The starting design is a 67-residue helical minibinder modelled against a TlpA disulfide reductase family protein from Kineosporia. The structures and outcomes described here all come from computation, and none has been checked at the bench.

Target: MNDASARTLRLAPALSADRWFNTPRPLTAADLDGKVVLLYAFQMLCPLCVHEATPLVNRVHRLTRDRPGIEVVGLHTVFENHEAMGPQALAGYLGSAGVRFPVGVDRHEPGHDAPVTMRRLQLIGTPSFVPVDRQGVVRDRIFGVLSEQALISRLERMQAEAG

Starting binder: DARRELRELYREFPGLGSYPLKQYARGEIPDVDEEALDFLERYVERYVEDPEKKRRYLEAIRELRER

In silico complex, binder last:
Amino acid sequence: MNDASARTLRLAPALSADRWFNTPRPLTAADLDGKVVLLYAFQMLCPLCVHEATPLVNRVHRLTRDRPGIEVVGLHTVFENHEAMGPQALAGYLGSAGVRFPVGVDRHEPGHDAPVTMRRLQLIGTPSFVPVDRQGVVRDRIFGVLSEQALISRLERMQAEAG
Amino acid sequence: DARRELRELYREFPGLGSYPLKQYARGEIPDVDEEALDFLERYVERYVEDPEKKRRYLEAIRELRER
């Protein structure tokens, strides 16, 4: 691997998650290969996530779930107040919020508040939107509020790209 | 001080969402940049309903910007 490759962020080597919900089996990089991916990093107690981002991603998922080239994947990326946001609480939240897209729990390592995927992708908080192209390249890391049209337009442009 | 105010904010809103602000509030980093402060200001304006708390937090943000 040369220096140019080391500077490009790619989903496959960065994604490390467990405790998957809304999927028949844990998702792997192979499951996402060749697709445009929207990775949505959130925390169930984050008010911006709860009130704006999750409803937005639910709408995007509904609009894209019948399109074979786009996948929406949620990542519960807990870096604060860990005891309040465990897997059982997450399951309850996903049900009440009507989340139907796959959600994984970002993997934790001893000695780090920030989980593995968050650290590898250099995310600075939640909500974060991470559009990934069909070659698995991370195209952006967007922290904060994003309009539905801006998000959908980006996914559609990446889907239409030659290559 | 501003750091103490941020710790109070985190007790009230346990999922604030900004990793740098969490680190700062806990004393793990000495400063935060303008982007983190802009996020915090928007957060306080939007989600802190108690007028007295809102004023305190906005004042703390102003103090941090002036450092």
């Amino acid at each position: 691997m040369n220096d140019a490759s080391a500077r490009t962020l790619r989903l496959a080597p960065a994604l490390s998650a467990d405790r998957w919900f809304n999927t028949p089996r844990p998702l792997t990089a192979a499951d996402l290969d060749g697709k445009v991916v929207l990775l949505y990093a959130f925390q169930m107690l984050c008010p911006l996530c709860v009130h704006e981002a999750t409803p937005l991603v639910n709408r995007v998922h509904r609009l894209t779930r019948d399109r074979p080239g786009i996948e929406v994947v949620g990542l519960h990326t807990v870096f604060e107040n860990h005891e309040a946001m465990g897997p059982q609480a997450l399951a309850g939240y996903l049900g009440s919020a009507g989340v139907r897209f796959p959600v994984g729990v970002d993997r934790h390592e001893p000695g780090h508040d920030a989980p593995v995927t968050m650290r590898r992708l250099q995310l600075i908080g939640t909500p974060s939107f991470v559009p990934v192209d069909r070659q698995g390249v991370v195209r952006d890391r967007i922290f904060g509020v994003l309009s539905e049209q801006a998000l959908i337009s980006r996914l559609e442009r990446m889907q239409a790209e030659a290559g | 001080d501003a750091r103490r105010e941020l710790r109070e904010l985190y007790r009230e809103f346990p999922g604030l969402g900004s990793y740098p602000l969490k680190q700062y509030a806990r004393g793990e980093i000495p400063d935060v940049d303008e982007e983190a402060l802009d996020f915090l200001e928007r957060y306080v304006e939007r989600y802190v309903e108690d007028p007295e708390k809102k004023r305190r937090y906005l004042e703390a943000i102003r103090e941090l910007r002036e450092r």

The loop before the binder's second helix makes backbone hydrogen bonds, through Leu16 and Gly17, with target Glu80 and Thr126. On that helix, Tyr19 lies against target Phe79, Ala114 and Met118, while Lys22 and Arg26 form salt bridges with target Asp113. The third helix rests on target Pro47, Leu48, Glu52 and Phe143. Each candidate is made from the current lead, the best design so far, and compared with it.

## Candidate 1: positions 17, 19 and 47

The binder takes Gly17→Met, Tyr19→Phe and Tyr47→Trp together. Gly17 and Tyr19 make the contacts just described, Tyr19 also bonds backbone to backbone with target Ile124, and Tyr47 covers target Pro47 and Leu48. Upon these mutations, the complex is predicted to form far less readily. No reliable pose emerges, so the culprit cannot be identified, and the starting design stays.

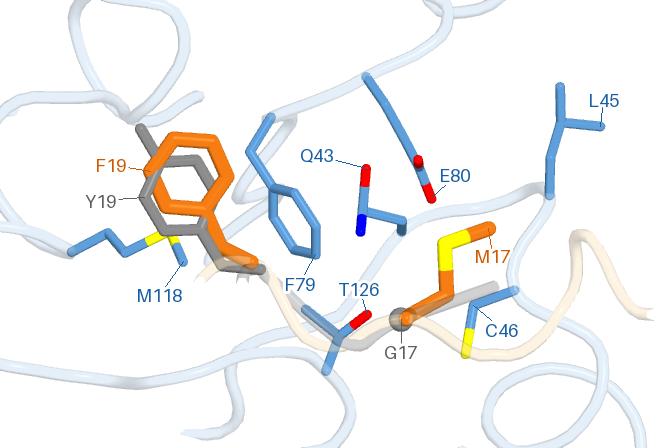
Binder Tyr19→Phe and Gly17→Met near target Phe79, Glu80 and Thr126, with old side chains gray, new ones orange and target residues blue. Dashes in these pictures mark polar contacts in a single prediction; the text follows the consensus of the predictions, so the two can differ.

## Candidate 2: position 15

Binder Gly15 only grazes target Leu45, Cys46, Pro47 and Glu80. Gly15→Ser greatly improves predicted binding and becomes the current lead. The serine nestles against target Leu45 and hydrogen-bonds to Asn81, while binder Tyr47 gains a bond to target Glu52. A small polar side chain probably fills space that glycine leaves empty.

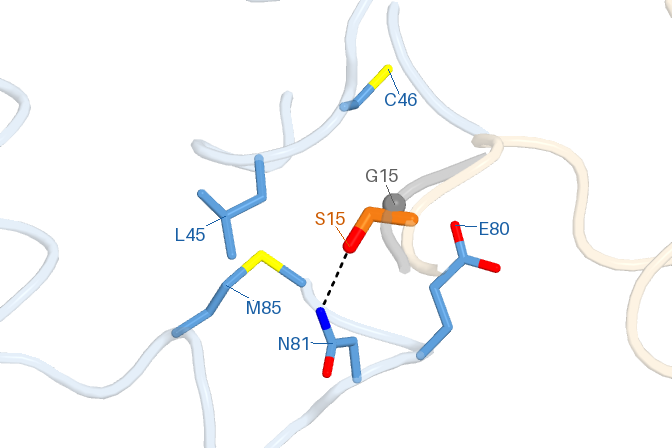
Binder Gly15→Ser beside target Leu45 and Asn81.

## Candidate 3: position 16

Leu16→Ile alters a binder residue that holds target Glu80 through its backbone. Carrying it, the binder is predicted to bind worse than the current lead. The backbone bond survives, but binder Ser15 trades target Asn81 for Glu80. Branching close to the backbone may nudge the loop out of position.

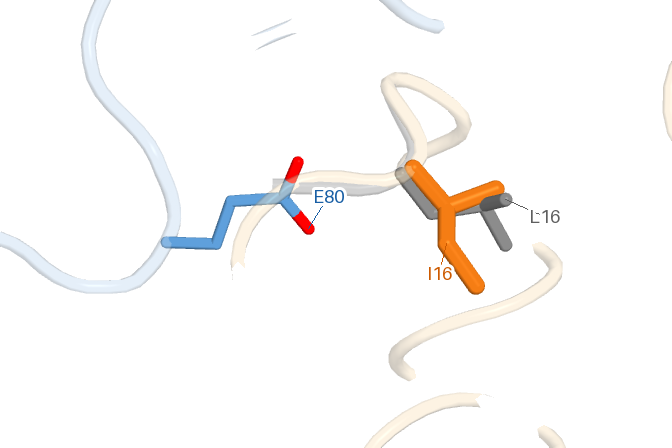
Binder Leu16→Ile next to target Glu80.

## Candidate 4: positions 15, 22 and 39

This candidate combines Ser15→Gly, Lys22→Tyr and Phe39→Gln. Binder Ser15 engages target Leu45 and Asn81, Lys22 contacts target Phe79, Glu80 and Asp113, and Phe39 leans on target Phe143. One would expect this variant to bind much more weakly than the current lead. Tyr22 replaces the Asp113 salt bridge with a hydrogen bond, Gln39 still reaches Phe143, and Gly15 loses the Asn81 bond. Undoing the serine is a likely cause, given candidate 2, though the others may contribute.

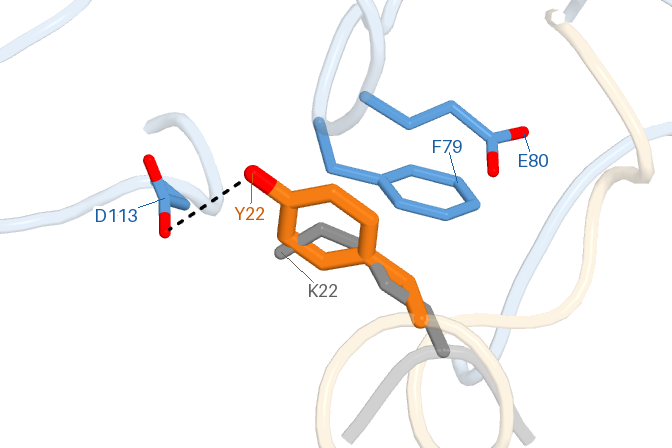
Binder Lys22→Tyr among target Phe79, Glu80 and Asp113.

## Candidate 5: position 42

Binder Arg42, on the third helix, has no lasting contact with the target. Arg42→Tyr strengthens computed binding and is carried forward. The ring lies against target Leu48 and Glu52 and hydrogen-bonds to the latter. Tyrosine seems suited to a spot where a greasy side chain adjoins a carboxylate.

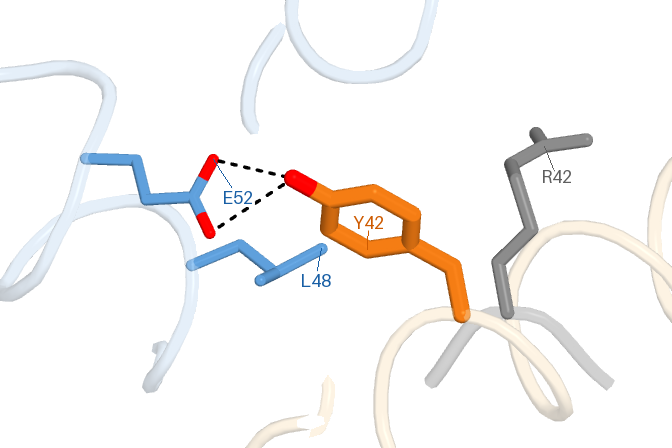
Binder Arg42→Tyr by target Leu48 and Glu52.

## Candidate 6: position 42

Tyr42→Trp enlarges the binder ring that touches target Leu48 and Glu52. Computationally, this binder compares very unfavorably with the current lead. Tryptophan keeps only Leu48, and binder Tyr47 also loses its hold on target Leu48 and Glu52. The indole lacks the hydroxyl and probably crowds its neighbor.

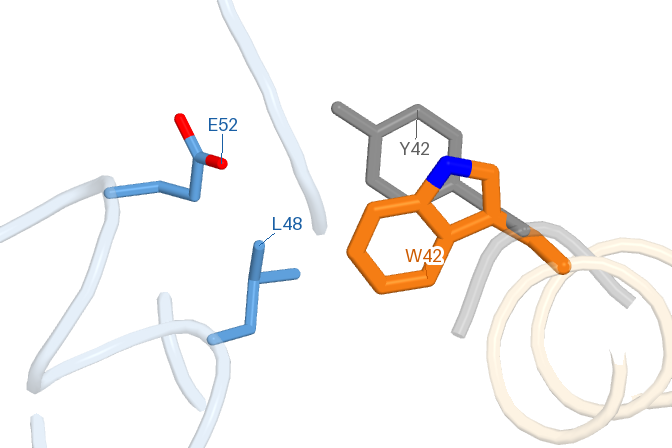
Binder Tyr42→Trp with target Leu48 and Glu52.

## Candidate 7: position 16

Leu16→Ile returns, now alongside Tyr42, at the binder residue whose backbone bonds to target Glu80. Upon this mutation, the modelled complex forms less readily. That bond persists and this time no contact is lost, so the contacts do not explain the result. The loop may simply accommodate leucine's shape better.

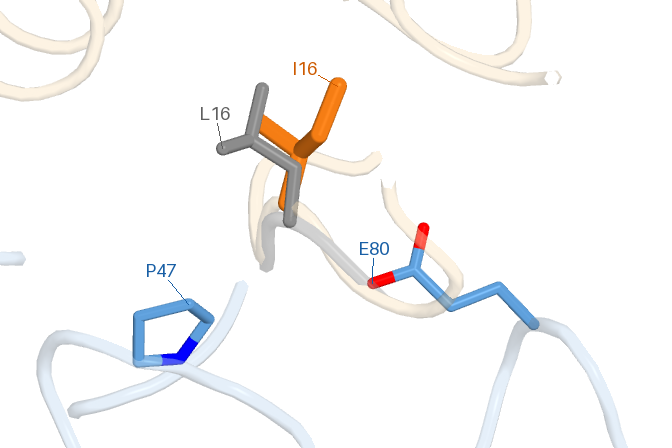
Binder Leu16→Ile near target Pro47 and Glu80.

## Candidate 8: positions 39, 43 and 57

The mutations are Phe39→Tyr, Tyr43→Phe and Tyr57→Phe. Binder Phe39 touches target Leu48 and Phe143, Tyr43 sits on target Pro47 and Leu48, and Tyr57 makes no stable contact. The combination improves predicted binding, and all three join the current lead. Tyr39 adds contact with target Gly144 and a hydrogen bond to the Thr126 backbone, Phe43 keeps the same partners, and Phe57 stays clear. The new bond is an attractive explanation, but no mutation is isolated here.

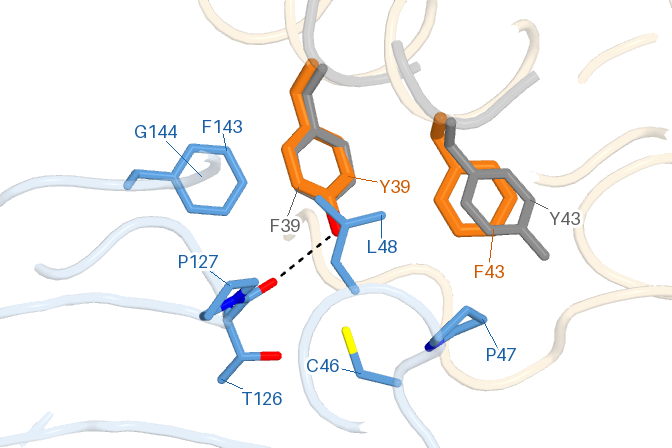
Binder Phe39→Tyr and Tyr43→Phe facing target Pro47, Leu48, Thr126 and Phe143.

## Candidate 9: position 1

Asp1→Ser changes the binder's N-terminus, which makes no persistent target contact. Carrying it, the binder is expected to bind like the current lead, which is retained. The serine is likewise away from the interface.

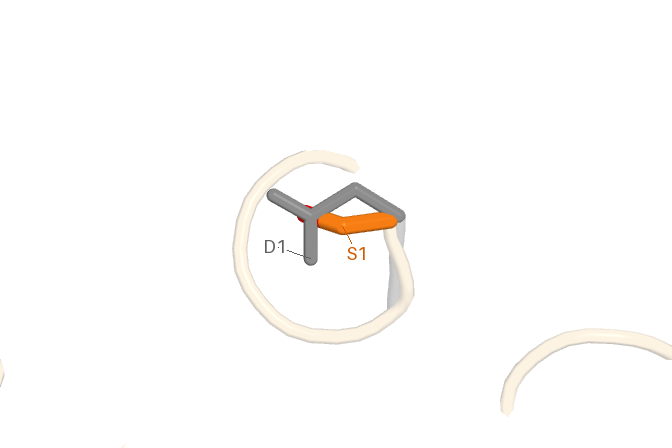
Binder Asp1→Ser, with no target residue close enough to draw.

## Candidate 10: position 15

Ser15→Met replaces the binder side chain lying against target Leu45 and bonded to Asn81. One would expect this variant to bind far more weakly. Methionine spreads across target Gln43, Leu45, Cys46, Glu80, Asn81 and Met85, yet the Asn81 hydrogen bond disappears, as does binder Tyr39's bond to target Thr126. Despite the extra contact, it is probably too bulky for this site.

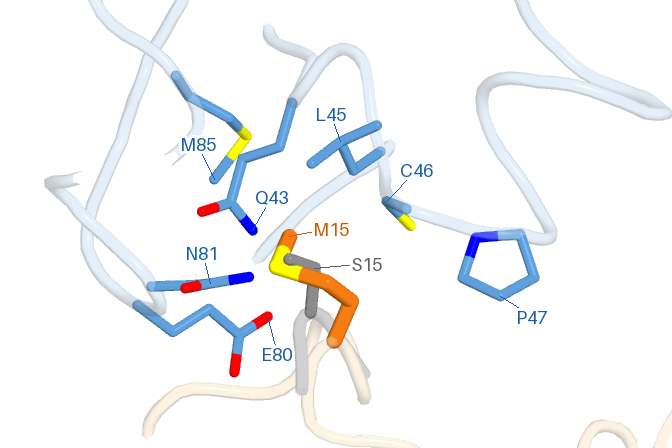
Binder Ser15→Met amid target Gln43, Leu45, Cys46, Glu80, Asn81 and Met85.

## Candidate 11: position 22

Binder Lys22 runs along target Phe79 and Glu80 and pairs with Asp113. Lys22→Met leaves predicted binding essentially as is, and lysine stays. Methionine preserves the packing without the salt bridge, suggesting that this charge is dispensable.

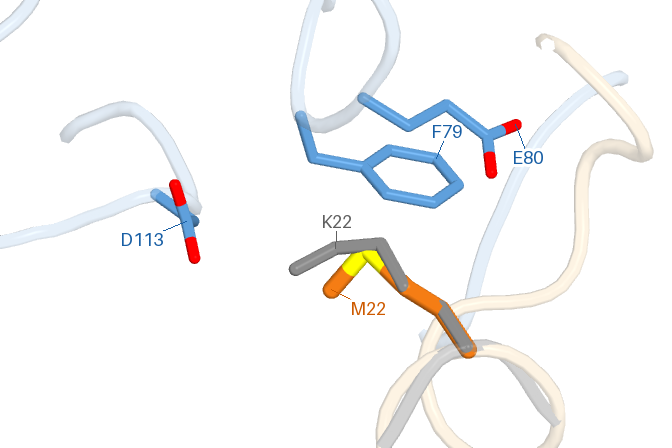
Binder Lys22→Met beside target Phe79, Glu80 and Asp113.

## Candidate 12: position 23

Gln23→Leu alters a residue on the binder's second helix that does not steadily engage the target. Computationally, this binder performs comparably to the current lead, which stands. Leucine finds no partner either.

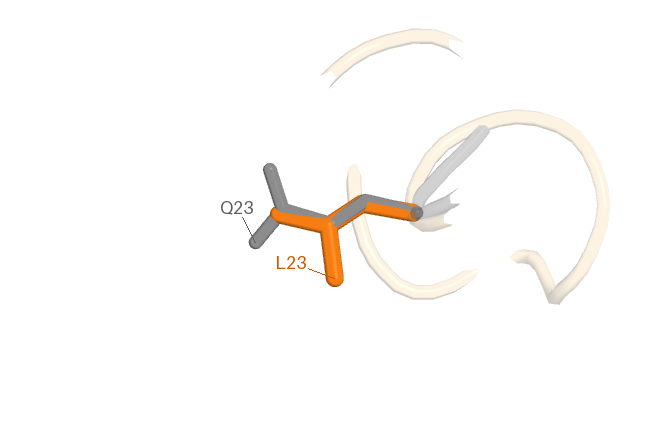
Binder Gln23→Leu, with no target residue within drawing range.

## Candidate 13: position 43

Binder Phe43 covers target Pro47 and Leu48. Upon Phe43→Met, the complex is predicted to form less readily. Methionine keeps only Pro47, and binder Ser15 switches its hydrogen bond from target Asn81 to Gln43. A flat, rigid ring probably seats on this patch better than a flexible chain.

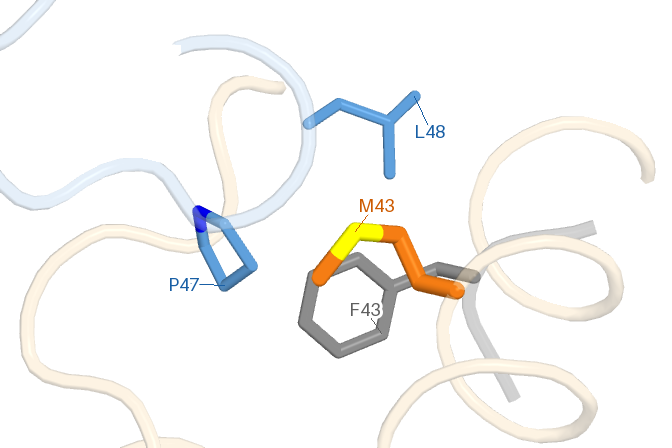
Binder Phe43→Met against target Pro47 and Leu48.

## Candidate 14: position 22

Lys22→Tyr now comes alone, at the binder residue contacting target Phe79, Glu80 and Asp113. It has no appreciable effect on predicted binding and is not kept. Tyrosine touches the same residues and hydrogen-bonds to Asp113, although binder Tyr39 loses its bond to target Thr126. This makes Tyr22 an unlikely cause of candidate 4's drop, and raises doubt about how much Tyr39's bond matters.

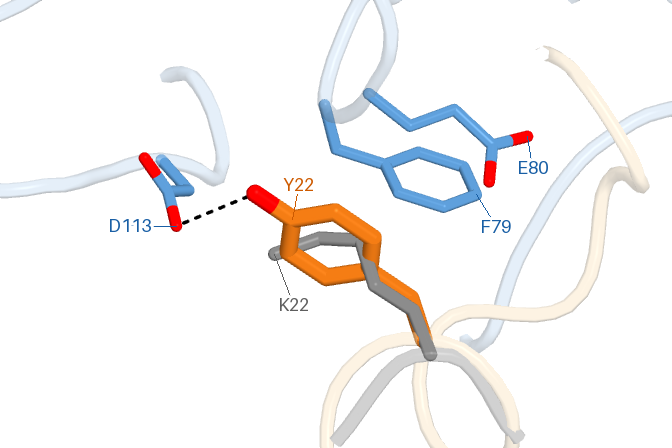
Binder Lys22→Tyr alongside target Phe79, Glu80 and Asp113.

## Candidate 15: position 15

Ser15→His puts a polar ring where the binder meets target Leu45 and Asn81. Carrying it, the binder is computed to bind worse than the current lead. Histidine still hydrogen-bonds to Asn81, but binder Pro14 comes off that residue and Leu16 loses its backbone bond to target Glu80. The larger side chain apparently displaces the loop.

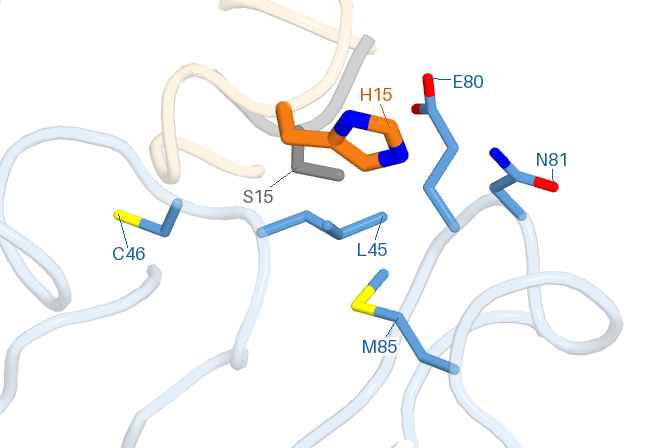
Binder Ser15→His near target Leu45, Glu80 and Asn81.

## Candidate 16: positions 16, 35 and 43

Here Leu16→Lys, Glu35→Asp and Phe43→Met come together. Binder Leu16 bonds to target Glu80, Glu35 brushes target Ile124, and Phe43 covers target Pro47 and Leu48. One would expect this variant to bind much more weakly. Lys16 and Met43 keep their predecessors' partners, but Asp35 no longer reaches Ile124, and binder Pro14 and Ser15 both lose target Asn81. Met43 is unfavorable alone and probably contributes, while the others' shares are unknown.

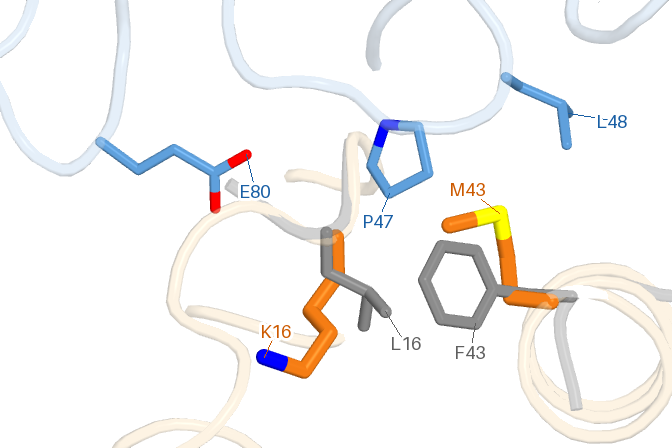
Binder Phe43→Met and Leu16→Lys with target Pro47, Leu48 and Glu80.

## Candidate 17: position 46

Binder Arg46 forms a salt bridge with target Glu52. Arg46→Asn leaves modelled binding about as it is, so arginine remains. Asparagine makes no lasting contact, which suggests the bridge adds little, perhaps because binder Tyr42 and Tyr47 already engage Glu52.

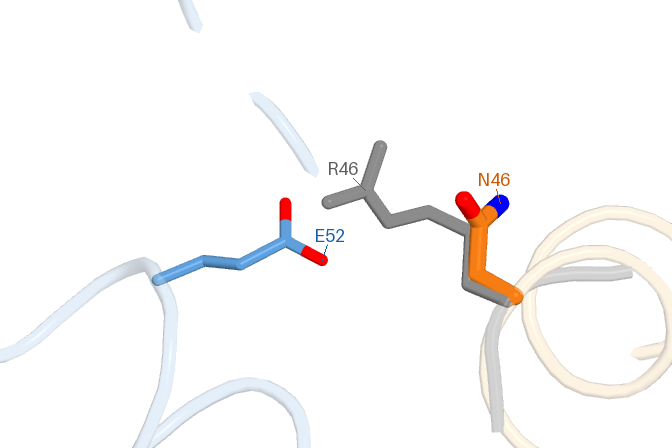
Binder Arg46→Asn opposite target Glu52.

## Candidate 18: position 22

Lys22→His again alters the binder residue lying on target Phe79 and Glu80 and paired with Asp113. Computationally, the result is comparable to the current lead, which is kept. Histidine maintains the packing and hydrogen-bonds to Asp113 and the Phe79 backbone. As with methionine and tyrosine, covering this surface seems to suffice.

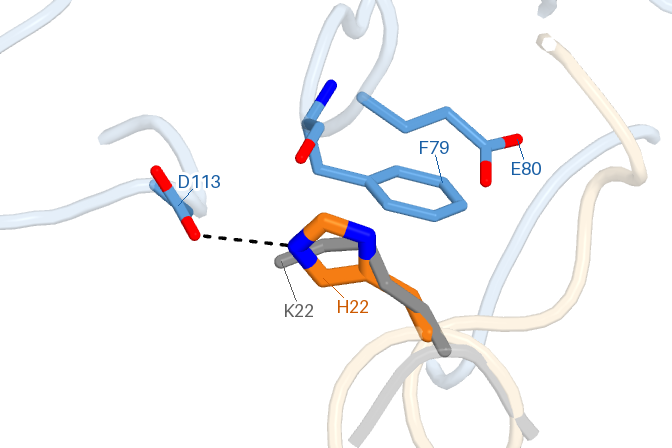
Binder Lys22→His by target Phe79, Glu80 and Asp113.

## Candidate 19: position 35

Binder Glu35 rests against target Ile124. Upon Glu35→Leu, the complex is predicted to form about as readily, and glutamate stays. Leucine makes the same contact, so a more hydrophobic side chain seems to offer nothing extra here.

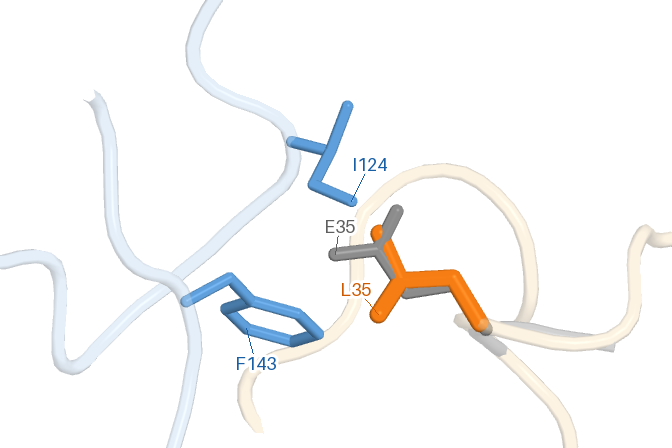
Binder Glu35→Leu near target Ile124 and Phe143.

## The final design

The best design overall is candidate 8, carrying Gly15→Ser, Phe39→Tyr, Arg42→Tyr, Tyr43→Phe and Tyr57→Phe. It is predicted to bind far better than the starting design, with a confidently modelled interface.

Final binder: DARRELRELYREFPSLGSYPLKQYARGEIPDVDEEALDYLEYFVERYVEDPEKKRRFLEAIRELRER

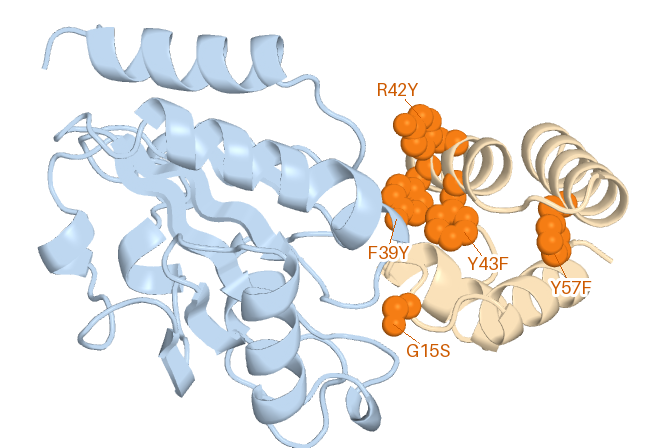
The final complex, with the target pale blue, the binder pale orange and side chains that differ from the start as orange spheres.

## What the target wants

The predictions favor a closely fitted binder loop against target Leu45, Glu80, Asn81 and Thr126. Position 15 needs a small polar side chain, with serine preferred over glycine, histidine and methionine, and position 16 does better with leucine than isoleucine. Gly17, Tyr19 and Tyr47 are prudent to retain, though they were only changed together.

On the binder's third helix, the predictions favor aromatic rings over target Pro47 and Leu48. Tyrosine suits position 42, where it also bonds to target Glu52, and phenylalanine suits 43. Tyrosine at 39 belongs to the best combination, though its own contribution is unresolved.

The salt bridges from binder positions 22 and 46 appear individually dispensable, and the single mutations at 1, 23 and 35 make little difference. The changes to avoid are bulk at 15, isoleucine at 16, tryptophan at 42 and methionine at 43.